A tyrosine on a strand of a leucine-rich repeat protein from Leptospira kirschneri is the landmark of our target site. It offers a binder both an aromatic ring and a hydroxyl group, on a surface that mixes aliphatic and charged side chains.

The target sequence is: MTRIPNIRSLDGLSLCSSLLDLRVDSCKKIISLNGIENCIALNILSMIGLKLESLEPIRNLKRLEYVVFAGGTRISNRVDVLYNLPLLRELIVPKHAHLDLSRFPEGCNVRVVN

Our binder is a nanobody, and it starts as: QVQLQESGGGLVQPGGSLRLSCAASGRTISGYSMSWFRQAPGKEREFVAVAGRGGKVTFYADSVQGRFTVSRDDAKNTVYLQMNSLKPEDTAVYYCAIPALDEYGEPYLYWGQGTQVTVSA

The two are predicted to dock like this:
């Protein structure tokens, strides 16, 4: 079971512990990932065209393997939580993220986009 | 294309053990995580265990921690789930899954057909 949910805010995600795949595109009203921390099964996360204040809510989502922040997505705070995702395989981030690529797991492909 | 085939399910008494296998074809699994999920009647499919690339990182659902062990043999393109101290609540169809990119570069989870495990009270 792996689909973009039909929820209108991330608060609804607090009830989706079996969610495997979350993709959000161009929803300018979303500025927080609060609620996502209960999606402990989450494997794929894609955030396109968002203005996010923090990535802290994903800190304990240890099963994330494909993570995309693109399409003009901006993240106000530090993104250091990304270094602690032990299964991360693909990461796409905006150029302002200023990541140290040497800190990612072996085999992780990191791409920087505009 | 990847094809996954689970095997090793069956009927077992509480406290018993089973070893599930998931053989992959069409793609070498050595560069990918391999996961086990299960689905009991009337419930959503839930995560059970994952063996990361090379088997160095493993995670388990709280409900199976200490009783189940995931492992992989990349030379045989196969992942295993050793299930010990089985309980009636472990009754489910067990699926293996691999997250891989499709032909358009999009990540998807690819699933096997499942194998039934029944733990009779």
């Amino acid at each position: 079971m792996t689909r973009i949910p039909n929820i209108r805010s991330l608060d609804g995600l607090s009830l989706c512990s079996s969610l495997l795949d979350l993709r959000v595109d161009s929803c300018k009203k979303i500025i927080s990932l609060n609620g996502i921390e209960n999606c402990i099964a989450l494997n794929i996360l894609s955030m396109i065209g968002l203005k996010l204040e923090s990535l802290e809510p994903i800190r304990n989502l240890k099963r994330l393997e494909y993570v995309v922040f693109a399409g003009g997505t901006r993240i106000s705070n530090r993104v250091d939580v990304l270094y602690n995702l032990p299964l991360l395989r693909e990461l796409i981030v905006p150029k302002h993220a200023h990541l140290d690529l040497s800190r990612f797991p072996e085999g992780c492909n990191v791409r920087v986009v505009n | 294309q990847v094809q996954l085939q689970e095997s090793g399910g069956g009927l077992v008494q509480p406290g018993g053990s089973l070893r599930l296998s998931c053989a992959a074809s069409g793609r070498t699994i050595s560069g990918y995580s391999m996961s086990w999920f299960r689905q009991a009647p009337g419930k959503e499919r839930e995560f059970v265990a994952v063996a990361g690339r090379g088997g160095k990182v493993t995670f388990y659902a709280d409900s199976v921690q200490g009783r189940f062990t995931v492992s992989r043999d990349d030379a045989k393109n196969t992942v295993y789930l050793q299930m010990n101290s089985l309980k009636p609540e472990d009754t489910a169809v067990y699926y293996c899954a691999i997250p891989a990119l499709d032909e358009y570069g999009e990540p998807y989870l690819y699933w096997g057909q499942g194998t039934q495990v029944t733990v009779s009270a």

Everything said here about structures and binding comes from computational prediction, not measurement. Residues are numbered sequentially along each chain, without an antibody scheme.

In the starting model, the binder's CDR3 covers that tyrosine, Tyr66, and nearby target Ile44. CDR1 meets target Glu65 and Arg89, CDR2 gathers around target Leu87, and framework residues lean on target Leu20 and Arg63. Each variant is made from and compared with the baseline, the best design so far.

Binder Ser33 hydrogen-bonds to target Glu65, while Ala100 grazes target Tyr66. What consequence do Ser33Thr and Ala100Gln have for binding? It is predicted to become much weaker. The model finds no reliable placement for the binder. Both side chains grow, so crowding is possible, but we cannot blame either alone.

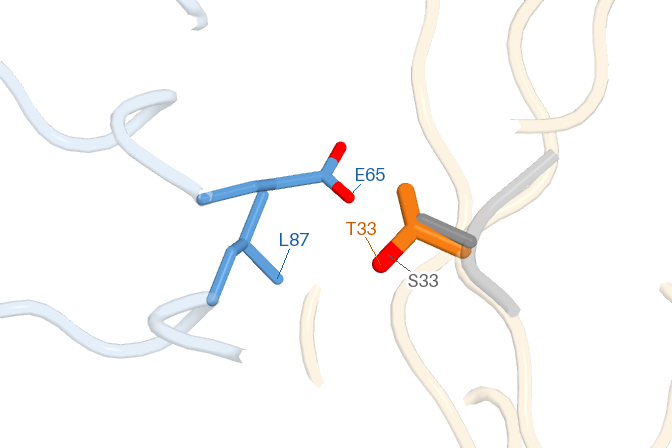
Ser33Thr is shown with the old side chain gray, the new one orange, and target Glu65 and Leu87 blue. Throughout, dashed lines are the polar contacts of just the one model drawn; a bond that most other predictions lack is treated as absent in the text.

Binder Tyr108 only brushes target Ile44. In which direction does Tyr108Ile move predicted binding? Sharply downward, with no dependable pose. So slight a contact does not explain the loss, though the ring may help shape CDR3.

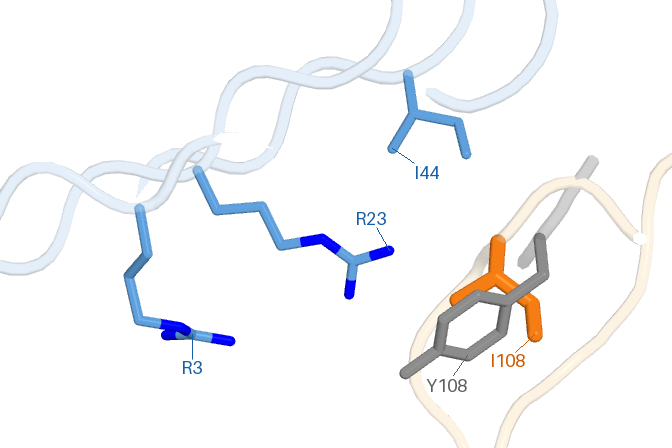
Tyr108Ile is shown with target Arg3, Arg23 and Ile44.

Binder Phe59 rests against target Lys62, Pro86 and Leu87, and binder Leu101 against target Tyr66. Does binding survive Phe59Tyr with Leu101Asn intact? No, it is predicted to weaken greatly, and the arrangement becomes uncertain. Both mutations put polar groups into nonpolar contacts, which may be the cost.

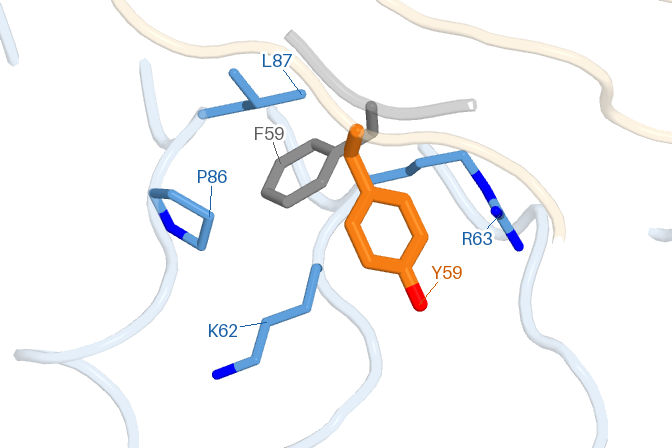
Phe59Tyr appears beside target Lys62, Arg63, Pro86 and Leu87.

Binder Leu109 lies against target Leu20 and Asn43. What does Leu109Asp do to binding? The prediction is much weaker binding, without a trustworthy pose. A carboxylate is costly to shield from water and probably makes a poor neighbor for the target's leucine.

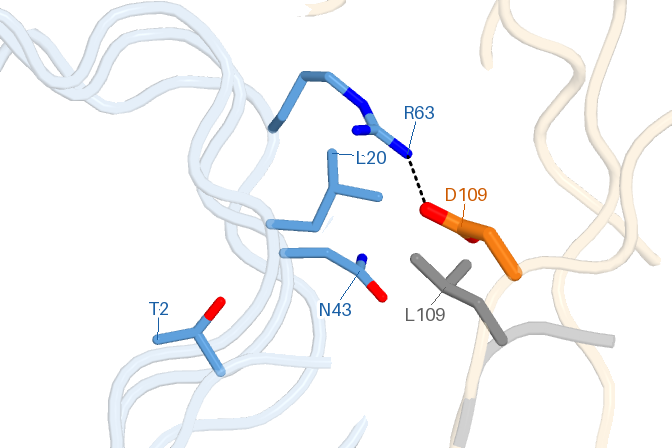
Leu109Asp is drawn with target Thr2, Leu20, Asn43 and Arg63.

Binder Pro99 touches target Glu65 and Tyr66, with a backbone hydrogen bond to the latter, and Phe59 covers the patch around target Pro86. Which way does binding go with Phe59Ser and Pro99Gln? Far downward, by the computation. No clear complex emerges. Losing the aromatic surface or loosening the loop could each be responsible.

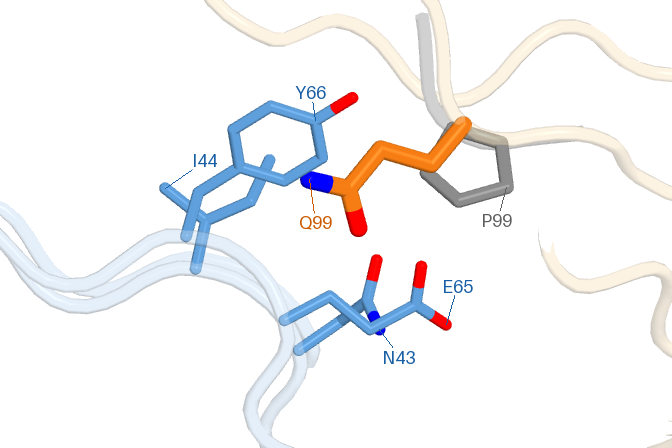
Pro99Gln, laid onto the earlier design's pose, is shown with target Asn43, Ile44, Glu65 and Tyr66.

Binder Tyr32 leans on target Arg89, and the binder's Glu106 forms a salt bridge with target Arg23. Does binding come through Tyr32Phe and Glu106Tyr unharmed? No, modelled binding falls steeply, and the pose is unresolved. Removing the bridge's negative charge is a natural suspect, but the missing hydroxyl at position 32 may matter too.

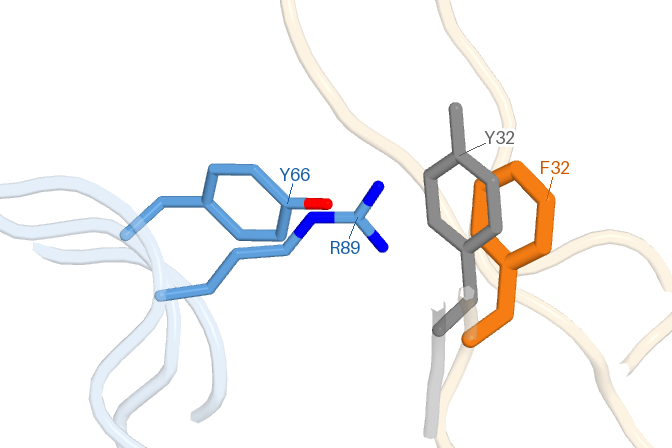
Tyr32Phe appears with target Tyr66 and Arg89.

Return to binder Leu101, on target Tyr66. What follows from Leu101Ile alone? Predicted binding becomes weaker, so the starting design is still our baseline. The new contacts cannot be read reliably. Since the two residues are similarly hydrophobic, the position of the branch probably matters.

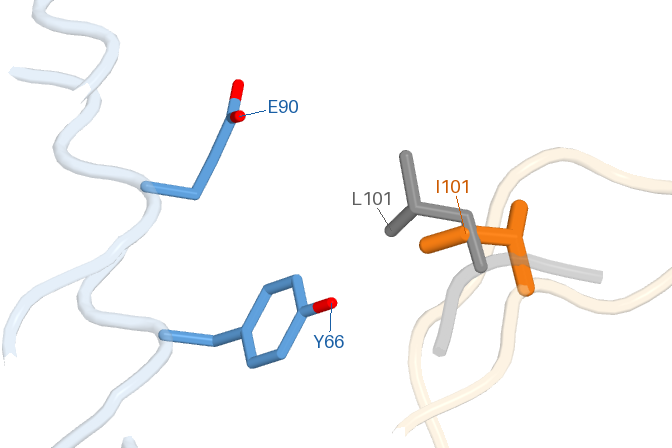
Leu101Ile is shown beside target Tyr66 and Glu90.

Take binder Pro99 again, against target Glu65 and Tyr66. In which direction does Pro99Arg move binding? Strongly upward in the prediction, and this variant becomes the baseline. Arg99 forms a salt bridge with target Asp21, hydrogen-bonds to Asn43, and lies along Ile44 and Tyr66. Its long stem and charged tip seem to suit this mixed surface. That apparently outweighs losing binder Ser33's hydrogen bond and the packing of binder Leu101 and Leu109 against target Tyr66 and Leu20, respectively.

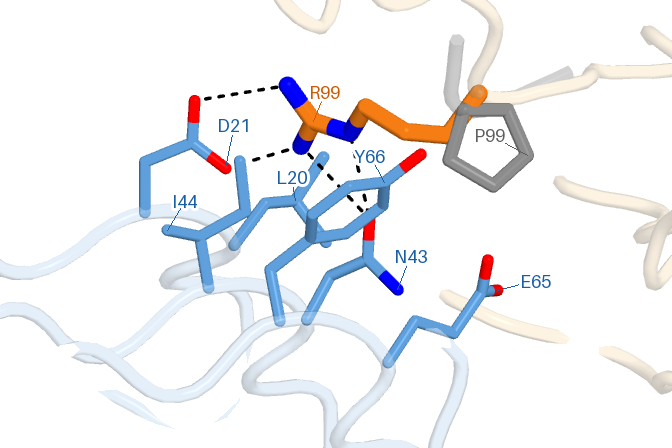
Pro99Arg is drawn among target Leu20, Asp21, Asn43, Ile44, Glu65 and Tyr66.

Binder Arg99 now reaches target Asp21, whereas binder Tyr104 has no lasting target contact. Does binding survive Arg99Pro with Tyr104Asp? No, it is predicted to be far weaker, with no settled pose. Undoing the arginine's gain could account for the drop, although the aspartate may add to it.

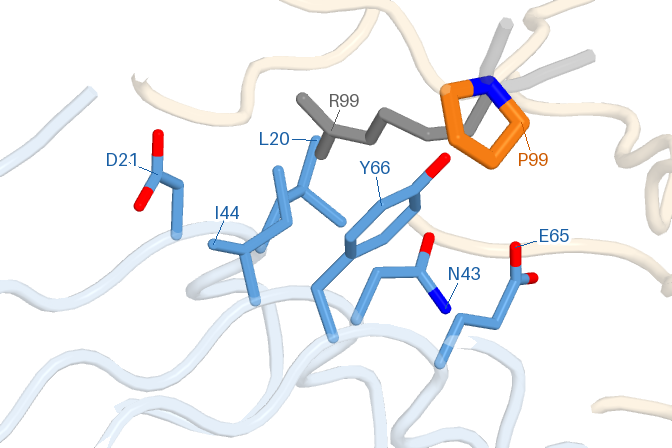
Arg99Pro is shown with target Leu20, Asp21, Asn43, Ile44, Glu65 and Tyr66.

In this baseline, binder Leu109 only skims target Leu20. What consequence does Leu109Phe have? Computed binding becomes weaker. The ring does settle against target Leu20 and Asn43, so the contacts alone do not explain the result.

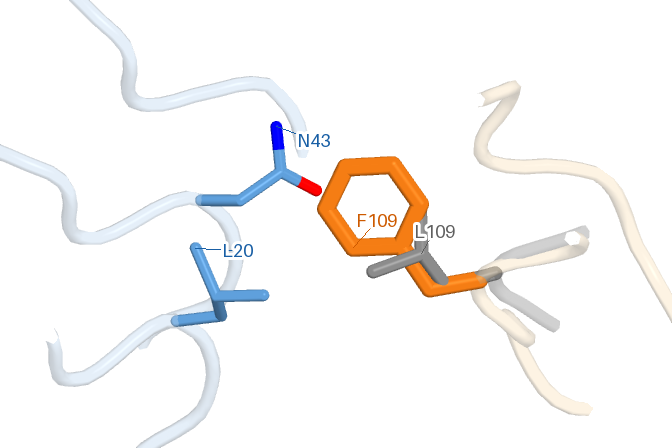
Leu109Phe appears beside target Leu20 and Asn43.

Binder Val50 sits on target Leu87, while Arg99 engages target Asp21, Asn43, Ile44 and Tyr66. Where do Val50Lys and Arg99His take predicted binding? A long way down, leaving the binder's position uncertain. Lysine brings charge to a hydrophobic contact, and the shorter, mostly neutral histidine is unlikely to keep the salt bridge. Either could hurt.

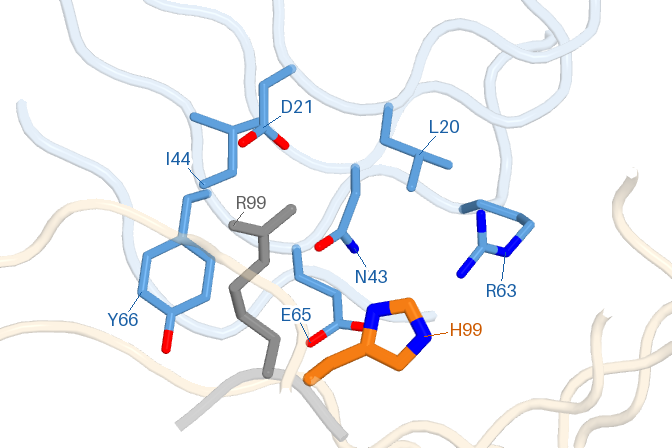
Arg99His, laid onto the earlier design's pose, is shown with target residues including Asp21, Asn43, Ile44 and Tyr66.

Consider binder Leu109 again, at the edge of target Leu20. Does binding stay intact with Leu109Trp? No, it weakens greatly in the model. Tryptophan contacts target Leu20 and Asn43 and hydrogen-bonds to Asp21, but binder Arg53 loses its bond to the backbone of target Leu88. Perhaps a bulky ring here disturbs how the rest of the binder sits.

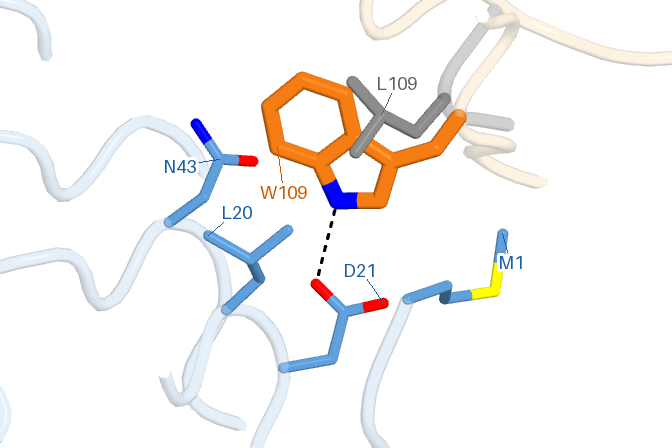
Leu109Trp is drawn with target Met1, Leu20, Asp21 and Asn43.

Binder Tyr32 meets target Arg89, and Phe59 meets target Lys62, Pro86 and Leu87. What happens with Tyr32Gly and Phe59Glu? Binding is expected to become much weaker, and no credible pose remains. Both mutations remove aromatic packing, and any attraction between the glutamate and target Lys62 apparently cannot compensate.

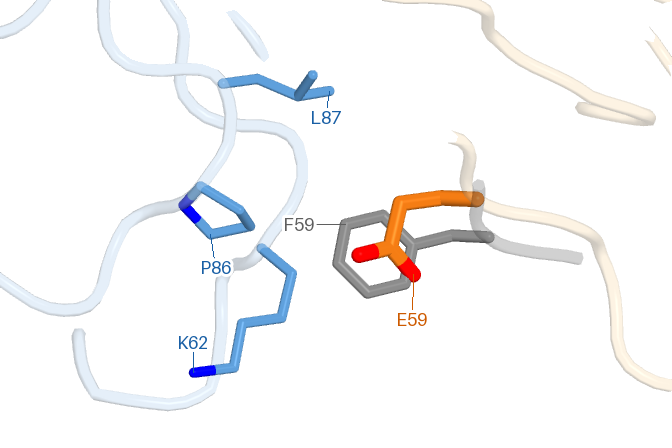
Phe59Glu is shown with target Lys62, Pro86 and Leu87.

Binder Arg53 hydrogen-bonds to the backbone of target Leu88 and Glu106 and touches Gly107, though it lies near the like charge of target Arg89. Binder Pro107 rests on target Ile44 and Tyr66. Which way do Arg53Pro and Pro107Ala shift binding? Steeply downward in the prediction, with no reliable complex. Proline cannot donate arginine's hydrogen bonds, and alanine offers less surface and rigidity than proline, so both may contribute.

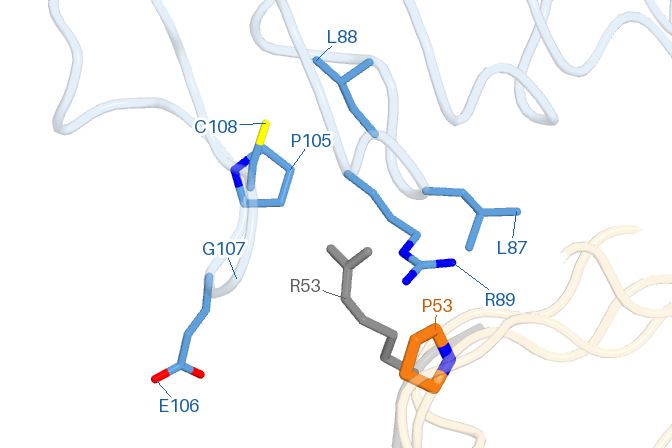
Arg53Pro appears with target Leu87 to Arg89 and Pro105 to Cys108.

Binder Ser33 now just grazes target Glu65 and Leu87, while Arg99 holds target Asp21, Asn43, Ile44 and Tyr66. Does binding survive Ser33Asn with Arg99Val? Yes, and it is predicted to improve, so both mutations enter the baseline. Asn33 fits against target Glu65 and Leu87, hydrogen-bonding to the former and to the backbone of the latter. Val99 gives up the salt bridge and nestles against target Asn43, Ile44 and Glu65.

Elsewhere, binder Arg53 gains a hydrogen bond to target Leu87's backbone and packing against Arg89, and binder Leu101 returns to target Tyr66. The pair may let all three loops sit more snugly, but we cannot divide the credit.

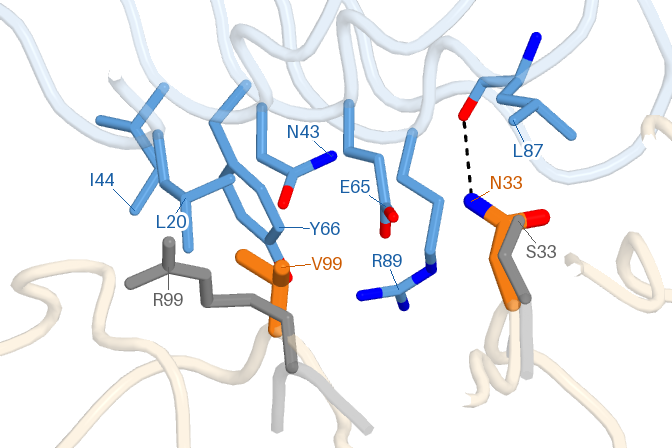
Arg99Val and Ser33Asn are shown with target residues including Asn43, Ile44, Glu65, Tyr66 and Leu87.

Binder Tyr32 still lies on target Arg89, and Val99 on target Asn43, Ile44 and Glu65. What consequence do Tyr32Gly and Val99Asn have? Modelled binding becomes much weaker. Gly32 hardly reaches Arg89. Asn99 touches target Ile44 and hydrogen-bonds to Asn43 and, through its own backbone, to Arg89. Those bonds seemingly do not repay the packing lost across the two positions.

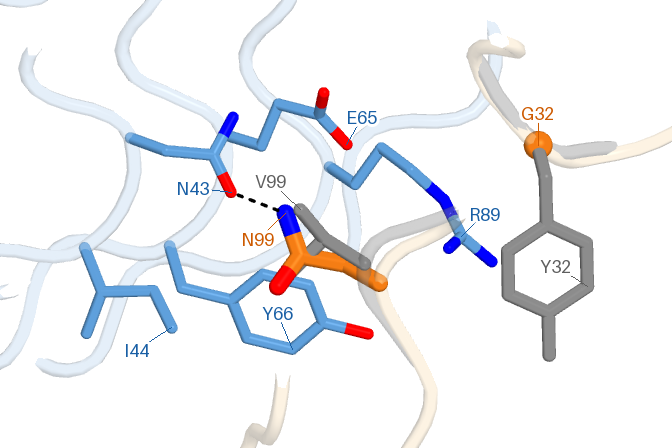
Val99Asn and Tyr32Gly are drawn with target Asn43, Ile44, Glu65, Tyr66 and Arg89.

Binder Pro107 covers target Ile44 and Tyr66, and its backbone hydrogen-bonds to target Arg23. In which direction does Pro107Asp move predicted binding? Downward. Aspartate keeps the backbone bond and the Tyr66 contact, and adds a salt bridge with target Arg89. However, it leaves Ile44 and sits near negatively charged target Glu90, while binder Leu101 comes off Tyr66. Repulsion and lost packing probably outweigh the bridge.

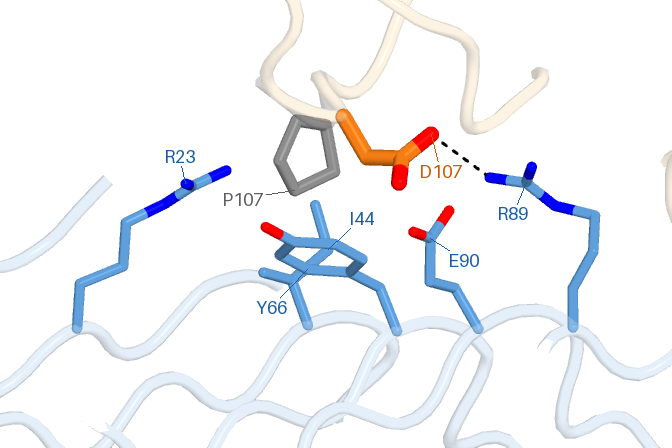
Pro107Asp appears with target Arg23, Ile44, Tyr66, Arg89 and Glu90.

The best design overall thus differs from the start by Ser33Asn and Pro99Val. Its predicted binding is far better, and its interface is modelled with confidence.

Its sequence is: QVQLQESGGGLVQPGGSLRLSCAASGRTISGYNMSWFRQAPGKEREFVAVAGRGGKVTFYADSVQGRFTVSRDDAKNTVYLQMNSLKPEDTAVYYCAIVALDEYGEPYLYWGQGTQVTVSA

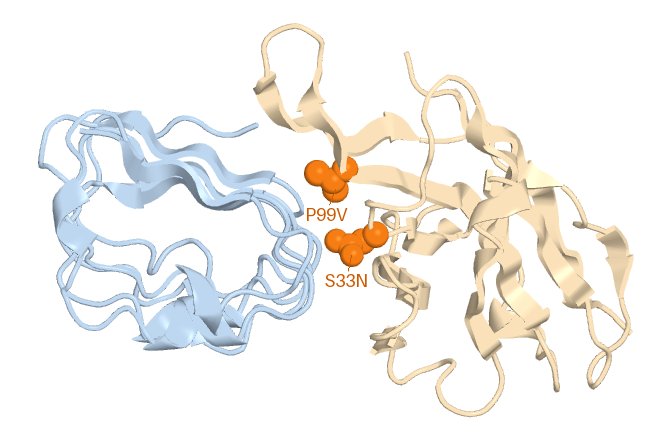
The whole final complex shows the target pale blue, the binder pale orange, and the Ser33Asn and Pro99Val side chains as orange spheres.

So what does this target want from a binder? At the center, the predictions favor asparagine at binder position 33, bonding to target Glu65 and the Leu87 backbone, together with a compact valine at 99. Arginine at 99 is also favored over proline, with serine at 33. Around target Tyr66 and Ile44, they favor nonpolar packing from binder Leu101 and Pro107, and beside target Leu20 they prefer leucine at 109 to an acid or a large ring.

The favored design also keeps aromatic residues at binder positions 32 and 59, valine at 50, Arg53 bonded to the target backbone, and binder Glu106 paired with target Arg23, although these positions change only in double mutants. The predictions argue against putting polar groups into the hydrophobic contacts, swapping binder Leu101 or Tyr108 for isoleucine, and assuming that an added hydrogen bond or salt bridge will pay for a poorer fit.